Side-chain replacements in a nanobody directed at a DUF3489 protein

A proline in a loop of the target, surrounded by framework side chains of the binder, was the most distinctive residue of the site. The target was a DUF3489 domain-containing protein from Pseudomonadota, and the binder was a nanobody (VHH). Binding was never measured, and all structures and outcomes described here were computed predictions.

Target sequence: MTKLGQIHALLASPSGASLATLCDATGWQSHSVRAALTGLRKGGKVIEKSKGEDGTTLYRLVAKTEAGQ

Starting nanobody: QVQLVESGGGVVQTGDSLMLSCTVSGHISSTSLEGWFRQTPRKQREFVAAIIVSSGTPIYGNSVKGRFTVSRDNAKNMVYLRMNSLKPEDTAVYFCAVIHVFPVSGGPYRVYFYWGQGTQVTVSS

Predicted structure:
């Protein structure tokens, strides 16, 4: 599984994921993860922000990529 | 199809440890994550921990990092969640999950979730 695939999986989850979780999954620094999020947005994906219970920013992919479901 | 069966939930005291188990059966891909989510009433399922099947790399949610350990037994096709230093805030229904990630030609990934039935964990103060 590619690093971008890992990011997709976590962003697609019901609550999305924090930047820290995405960094831990990929082994990337925060600037590299932010660049990947920008790349997804430029590719037409909608990524929304929300706040978790502790005030942590969560990123979630709004549009599903599931085909044949 | 993927079938998921959780076990190990129960009622414990603050500070206790508990281990959850999940048997993962059916078509399992190396392009998957296997792990755990949890849910309280009126909230969406929160990511707890997962293992990237291809590498064995664990991933943790912020609220559990350092306290919980996710692991996988490849021979038994089981995934585990060891929960240490439990707090009342950890009270939830814990769901075993498989996340299939499929690359598509010239396009985005397809992401599909499989869920178990859930097991209740209650941490008394």
């Amino acid at each position: 599984m590619t690093k971008l695939g890992q990011i997709h999986a976590l962003l697609a989850s019901p609550s999305g994921a924090s930047l820290a979780t995405l960094c831990d999954a990929t082994g990337w620094q925060s600037h590299s993860v932010r660049a990947a999020l920008t790349g997804l947005r430029k590719g037409g994906k909608v990524i929304e922000k929300s706040k978790g219970e502790d005030g942590t920013t969560l990123y979630r992919l709004v549009a599903k990529t599931e085909a044949g479901q | 199809q993927v079938q998921l069966v959780e076990s190990g939930g129960g009622v414990v005291q603050t500070g206790d440890s508990l281990m959850l188990s999940c048997t993962v059966s059916g078509h399992i891909s190396s392009t998957s994550l296997e792990g755990w989510f949890r849910q309280t009433p009126r909230k969406q399922r929160e990511f707890v921990a997962a293992i990237i099947v291809s590498s064995g790399t664990p991933i943790y949610g912020n609220s559990v990092k350092g306290r919980f350990t996710v692991s996988r037994d490849n021979a038994k096709n089981m995934v585990y969640l060891r929960m240490n230093s439990l707090k009342p805030e950890d009270t939830a229904v814990y769901f075993c999950a498989v996340i299939h990630v499929f690359p598509v030609s010239g396009g985005p990934y397809r992401v599909y979730f499989y869920w178990g039935q859930g097991t209740q964990v209650t941490v008394s103060s």

Residues were numbered sequentially along each chain, without an antibody numbering scheme. Initially, binder Q44, R45 and W115 lay against that proline, target P14. CDR3 followed the target helix running from L4 to A12, CDR2 met target Q6 and A25, and CDR1 reached target M1. Each mutant was made from and compared with the best design so far, termed the baseline.

S30K, applied to CDR1, yielded a binder predicted to be equivalent to the baseline. Neither serine nor lysine kept up any contact with the target, so the added charge apparently had no partner. The replacement was not retained.

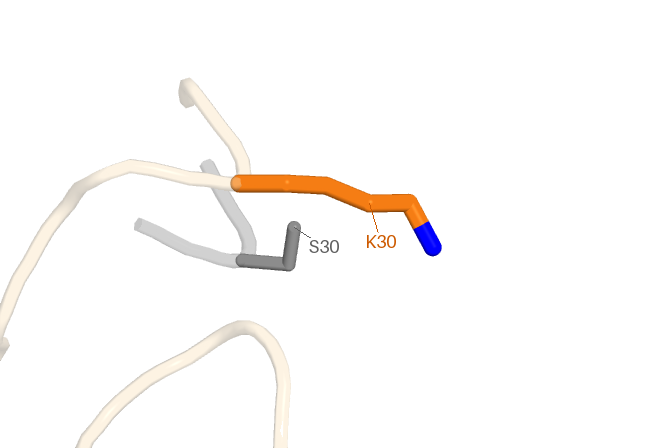
S30K is shown with no target residue near enough to draw; close-ups have the old side chain in gray, the new one in orange and any target residues in blue. In every panel, a dashed line is a polar contact in that particular model; only those that persist from model to model count as bonds in the text.

With S32G installed, the nanobody was modelled as an equivalent binder. This CDR1 residue only grazed target M1, with or without its side chain. Elsewhere, binder P108 gained contact with target L40 while binder I99 lost contact with target A9. Serine was kept.

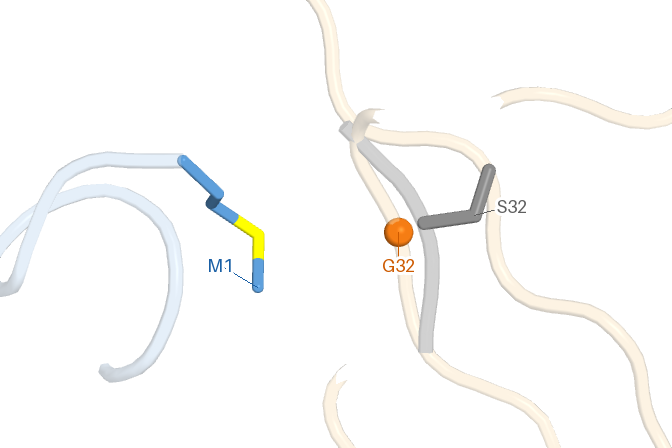
S32G is shown beside target M1.

For the CDR3 mutant Y109H, binding was expected to stay level with the baseline. Histidine preserved the tyrosine's packing against target L4, G5 and H8 but lacked its hydrogen bond to target T2, suggesting that this bond contributed little. The baseline was unchanged.

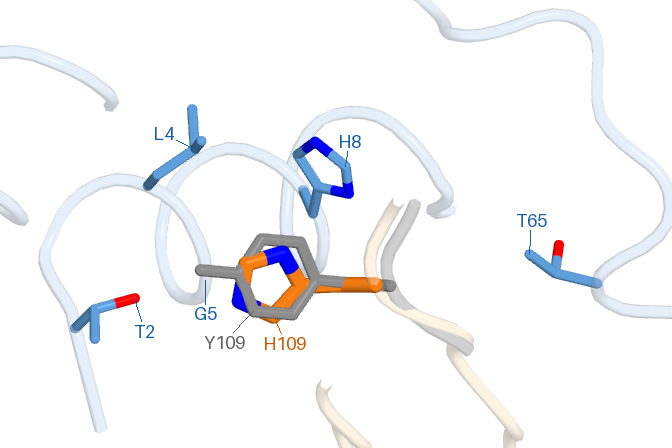
Y109H is shown with target T2, L4, G5, H8 and T65.

When S54Q was applied to CDR2, predicted binding stayed flat. Serine had scarcely reached target M1, whereas the longer glutamine hydrogen-bonded to its backbone. Such a bond may only repay the cost of displacing water and ordering a flexible side chain. Glutamine was not adopted.

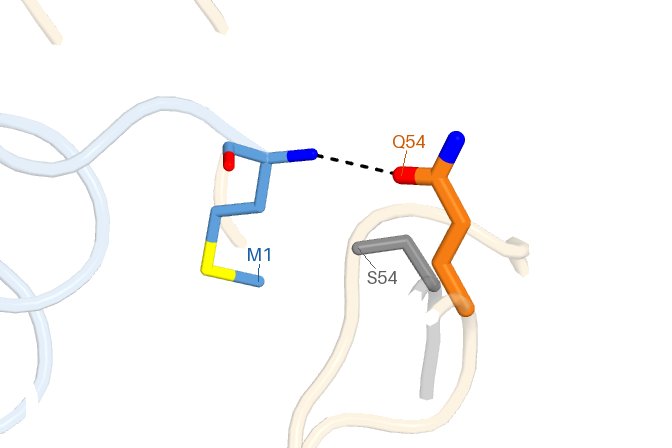
S54Q is shown beside target M1.

I59Q seemed to hurt predicted binding severely. In the baseline, this CDR2 isoleucine rested against target A25. The mutant could not be placed on the target with confidence, so its contacts were unknown, and the loss of a nonpolar contact was only a plausible explanation. Isoleucine was kept.

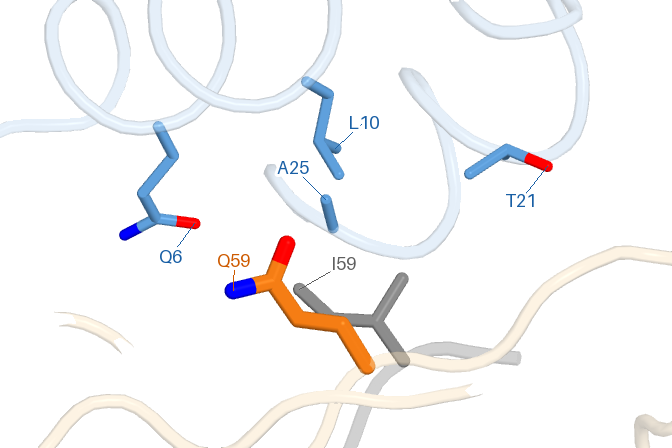
I59Q is shown with target Q6, L10, T21 and A25.

The computed effect of I99T on binding was negative. Both residues at this CDR3 position contacted target A9, and the mutant even gained a hydrogen bond between the backbones of binder R45 and target S15. The contacts thus left the decline unexplained, although the smaller, more polar threonine may have suited an alanine methyl group less well. It was rejected.

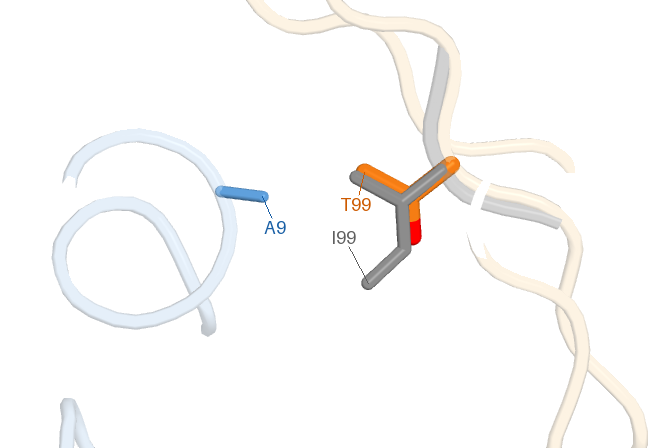
I99T is shown beside target A9.

L33N, applied to CDR1, yielded a binder predicted to be looser. Leucine had packed against target M1, whereas asparagine hydrogen-bonded to target Q6. Binder I52 and I59 gained contacts with target A25 and D24, respectively, but these gains apparently did not offset exchanging a hydrophobic side chain for an amide. Leucine stayed.

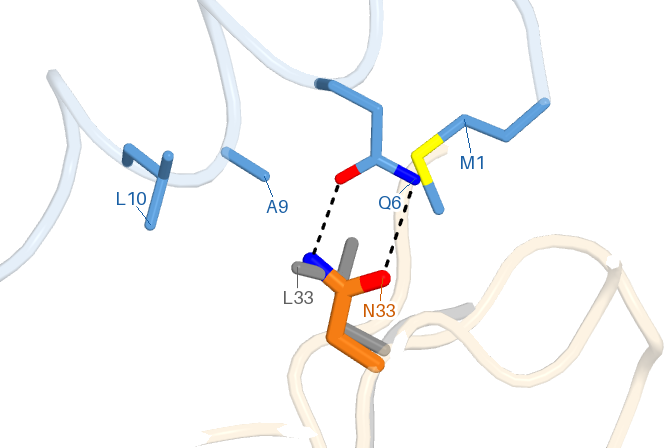
L33N is shown with target M1, Q6, A9 and L10.

With I52L installed in CDR2, the nanobody was predicted to bind about as well as before. Both isomers lay against target Q6, which suggested that the exact branching of this aliphatic side chain mattered little. The starting design remained the baseline.

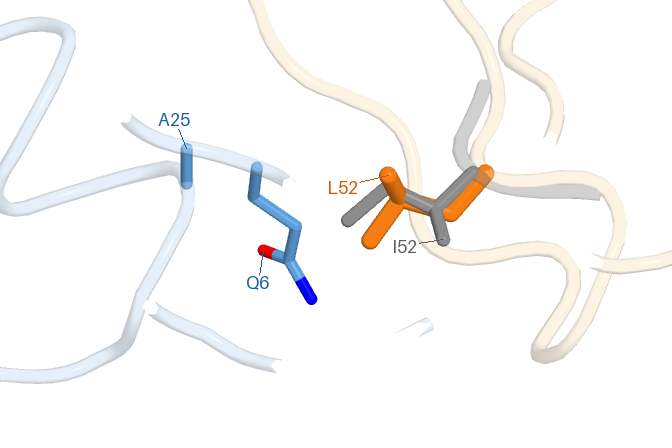
I52L is shown with target Q6 and A25.

For the CDR1 mutant T31N, binding was expected to increase relative to the baseline. Threonine had only brushed target M1, whereas asparagine settled against it, perhaps because its amide extended farther from the main chain. The backbones of binder R45 and target S15 also formed a hydrogen bond, although that bond had accompanied a decline in I99T. T31N was carried forward.

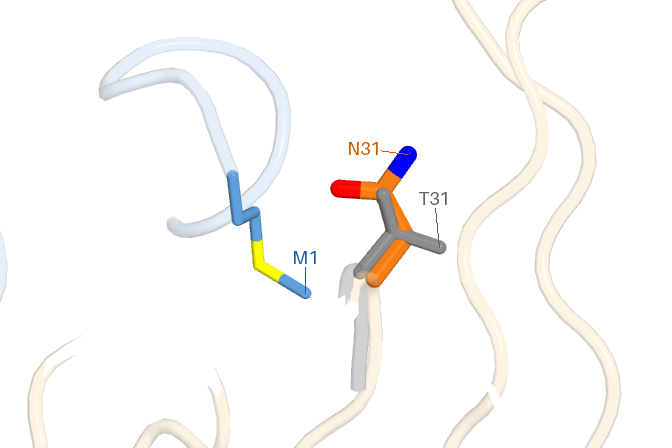
T31N is shown beside target M1.

When Y109N was applied to this new baseline, modelled binding stayed flat. Asparagine gave up the tyrosine's hydrogen bond to target T2 and its packing along the helix, retaining only a glancing contact with target H8. Binder V101 also lost contact with target G5. The aromatic ring therefore appeared dispensable, but its removal offered no advantage and was not adopted.

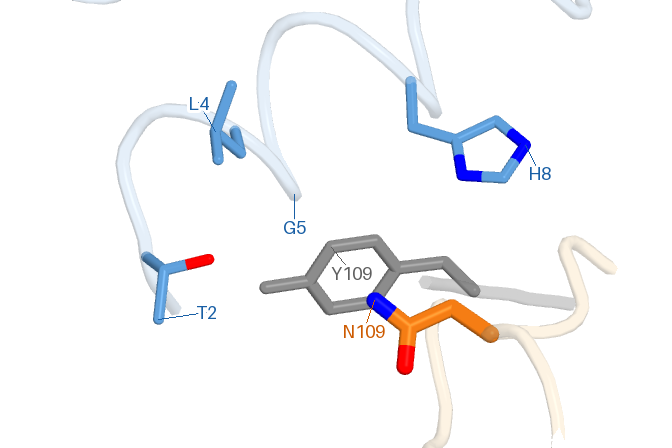
Y109N is shown with target T2, L4, G5 and H8.

T57K seemed to help predicted binding. This CDR2 threonine had made no persistent contact, whereas lysine reached across to hydrogen-bond with the backbone of target D24 and A25. These residues lay near the end of a helix, where exposed carbonyl oxygens probably suited a positively charged donor. Binder I59 also gained packing against target D24. T57K joined T31N in the baseline.

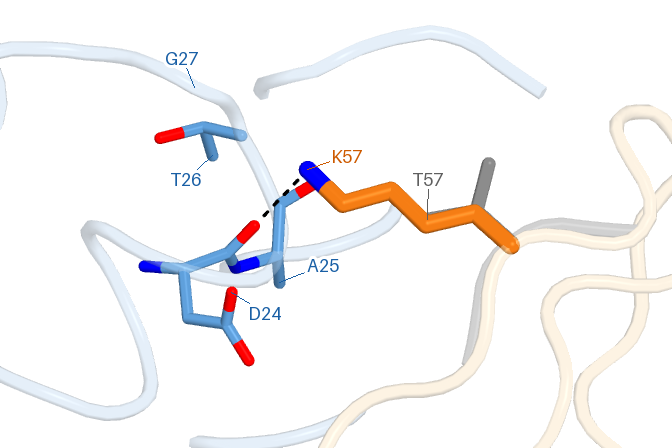
T57K is shown with target D24, A25, T26 and G27.

The computed effect of Y109F on binding was neutral. Phenylalanine still covered target L4, G5 and H8, but had no hydroxyl to offer target T2. A hydrogen bond present in this baseline, from binder N31 to the backbone of target M1, also disappeared. Neither bond seemed essential, and tyrosine was kept.

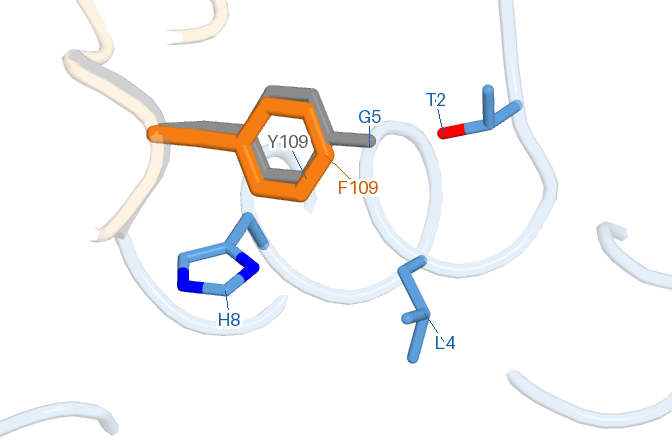
Y109F is shown with target T2, L4, G5 and H8.

Y109V, applied to the same baseline, yielded a binder of equivalent predicted strength. Of the tyrosine's partners, valine reached only target H8. Binder P108 also parted from target K45, and binder N31 lost its hydrogen bond to target M1. Aromatic, polar and small aliphatic residues had thus all been tolerated at position 109. The baseline stood.

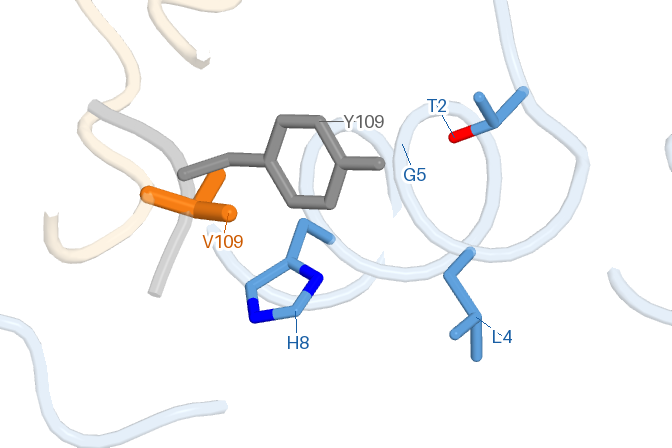
Y109V is shown with target T2, L4, G5 and H8.

With V101A installed in CDR3, the nanobody was modelled as an equivalent binder. Valine had fitted against target M1, G5 and A9, which alanine hardly reached, and binder N31 lost both its packing and its hydrogen bond with target M1. New contacts from binder L33 to target A9 and L10 may have compensated. Valine was retained.

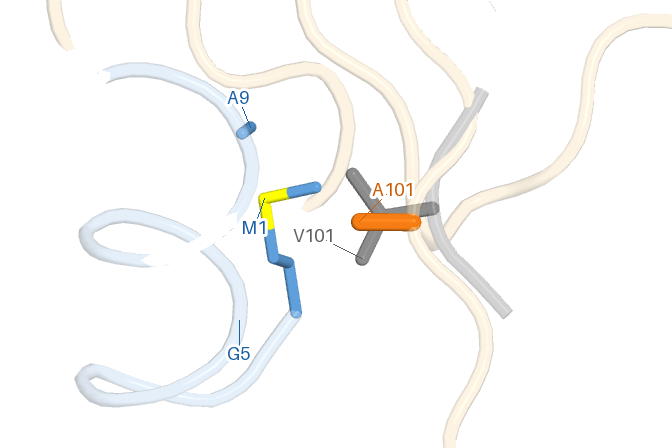
V101A is shown with target M1, G5 and A9.

For the CDR3 mutant P108D, binding was expected to rise above the baseline. Proline had simply rested against target K45, whereas aspartate formed a salt bridge with it. Pairing opposite charges probably accounted for the gain, which came despite the loss of the hydrogen bond between binder N31 and target M1. P108D was carried forward with T31N+T57K.

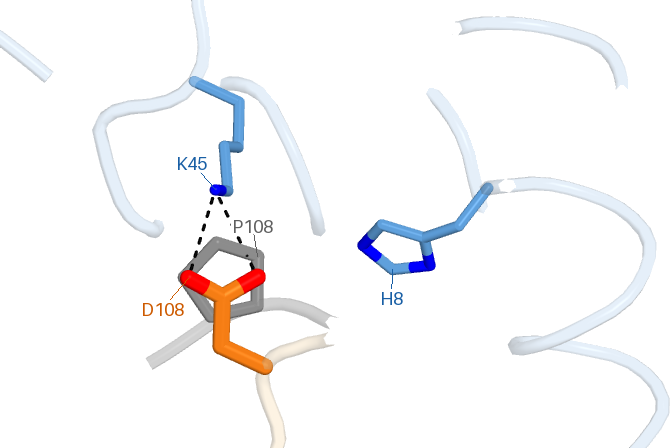
P108D is shown with target H8 and K45.

When S54D was applied, predicted binding stayed flat. In this baseline, serine already hydrogen-bonded to the backbone of target M1. Aspartate preserved that bond and added packing against the same residue, but, as with glutamine earlier, the extra contact seemed to count for little. Serine was kept.

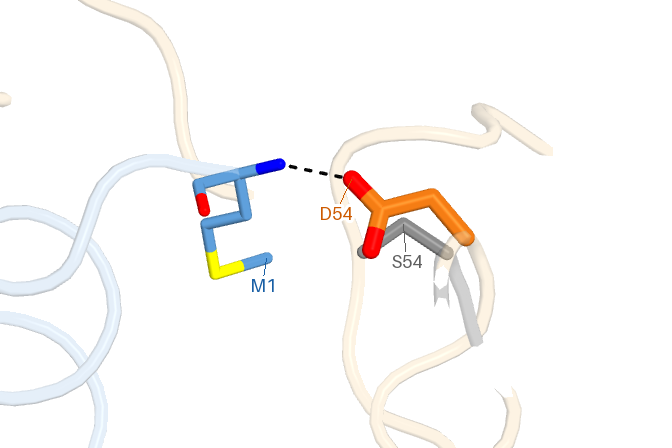
S54D is shown beside target M1.

I59K seemed to hurt modelled binding greatly. Isoleucine had nestled against target L10, D24 and A25. Lysine kept only A25 of these partners, adding a hydrogen bond to its backbone, and brought a positive charge close to target K3. Hydrogen bonds were lost from binder S54, K57 and Y60 to target M1, D24 and T21, respectively, although the backbone of binder N62 bonded to target T21 and binder K65 gained packing against target D24. Repulsion may have contributed, but neutral glutamine had also fared very poorly, so loss of hydrophobic packing was the likelier common cause. The replacement was rejected.

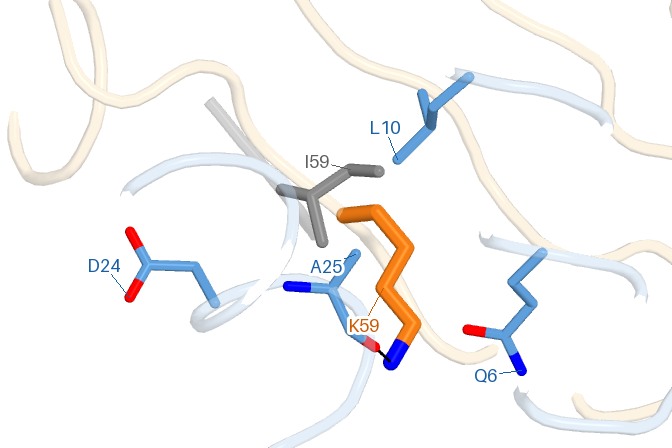
I59K is shown with target Q6, L10, D24 and A25.

The computed effect of V111R on binding was strongly negative. This CDR3 valine had sat against target H8, A9 and A12. Arginine still lay against H8 and A12 and hydrogen-bonded to the histidine, but lost A9 and placed its charge near target K45. Binder N31 regained its hydrogen bond to target M1. A long, cationic side chain was probably a poor match for a small nonpolar patch with a lysine nearby, and valine was kept.

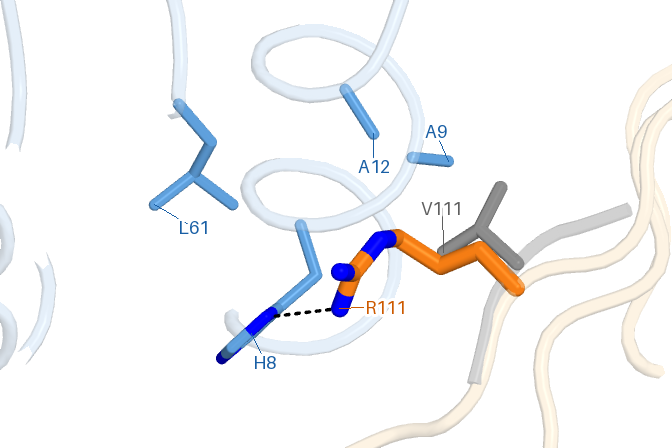
V111R is shown with target H8, A9, A12 and L61.

The best design overall was T31N+T57K+P108D. It was predicted to bind far better than the starting nanobody, and its interface was modelled with confidence.

Final sequence: QVQLVESGGGVVQTGDSLMLSCTVSGHISSNSLEGWFRQTPRKQREFVAAIIVSSGKPIYGNSVKGRFTVSRDNAKNMVYLRMNSLKPEDTAVYFCAVIHVFPVSGGDYRVYFYWGQGTQVTVSS

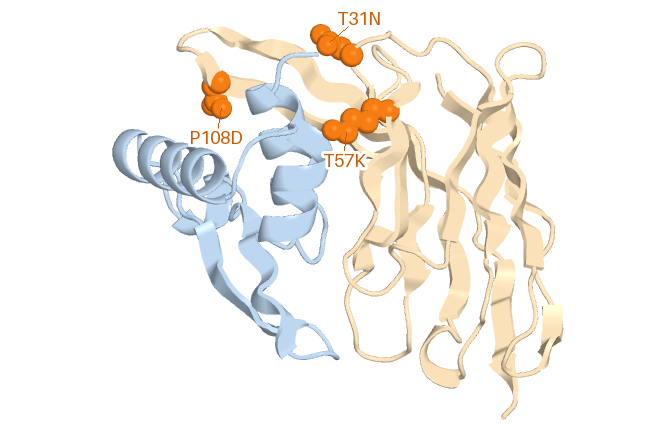
The whole final complex is shown with the target in pale blue, the binder in pale orange and the side chains of T31N+T57K+P108D as orange spheres.

Taken together, the predictions favored aliphatic side chains on the target's nonpolar surface. The clearest cases were binder I59, against target L10, D24 and A25, and binder V111, against target H8, A9 and A12, followed by binder L33 on target M1 and binder I99 on target A9. Around this core, they favored asparagine at binder position 31 to meet target M1, lysine at 57 to reach the backbone of target D24, and aspartate at 108 to pair with target K45. The framework contacts around target P14, and the salt bridges from binder K43 and K65 to target E53 and D24, were present in both the starting and final designs but were never tested.

Binder positions 30, 32, 52, 54, 101 and 109 tolerated the replacements tried, without a predicted gain. What the predictions disfavored was a polar or charged residue at binder position 33, 59, 99 or 111, even where it offered a new hydrogen bond, and they argued against bringing positive charge close to target K3 or K45.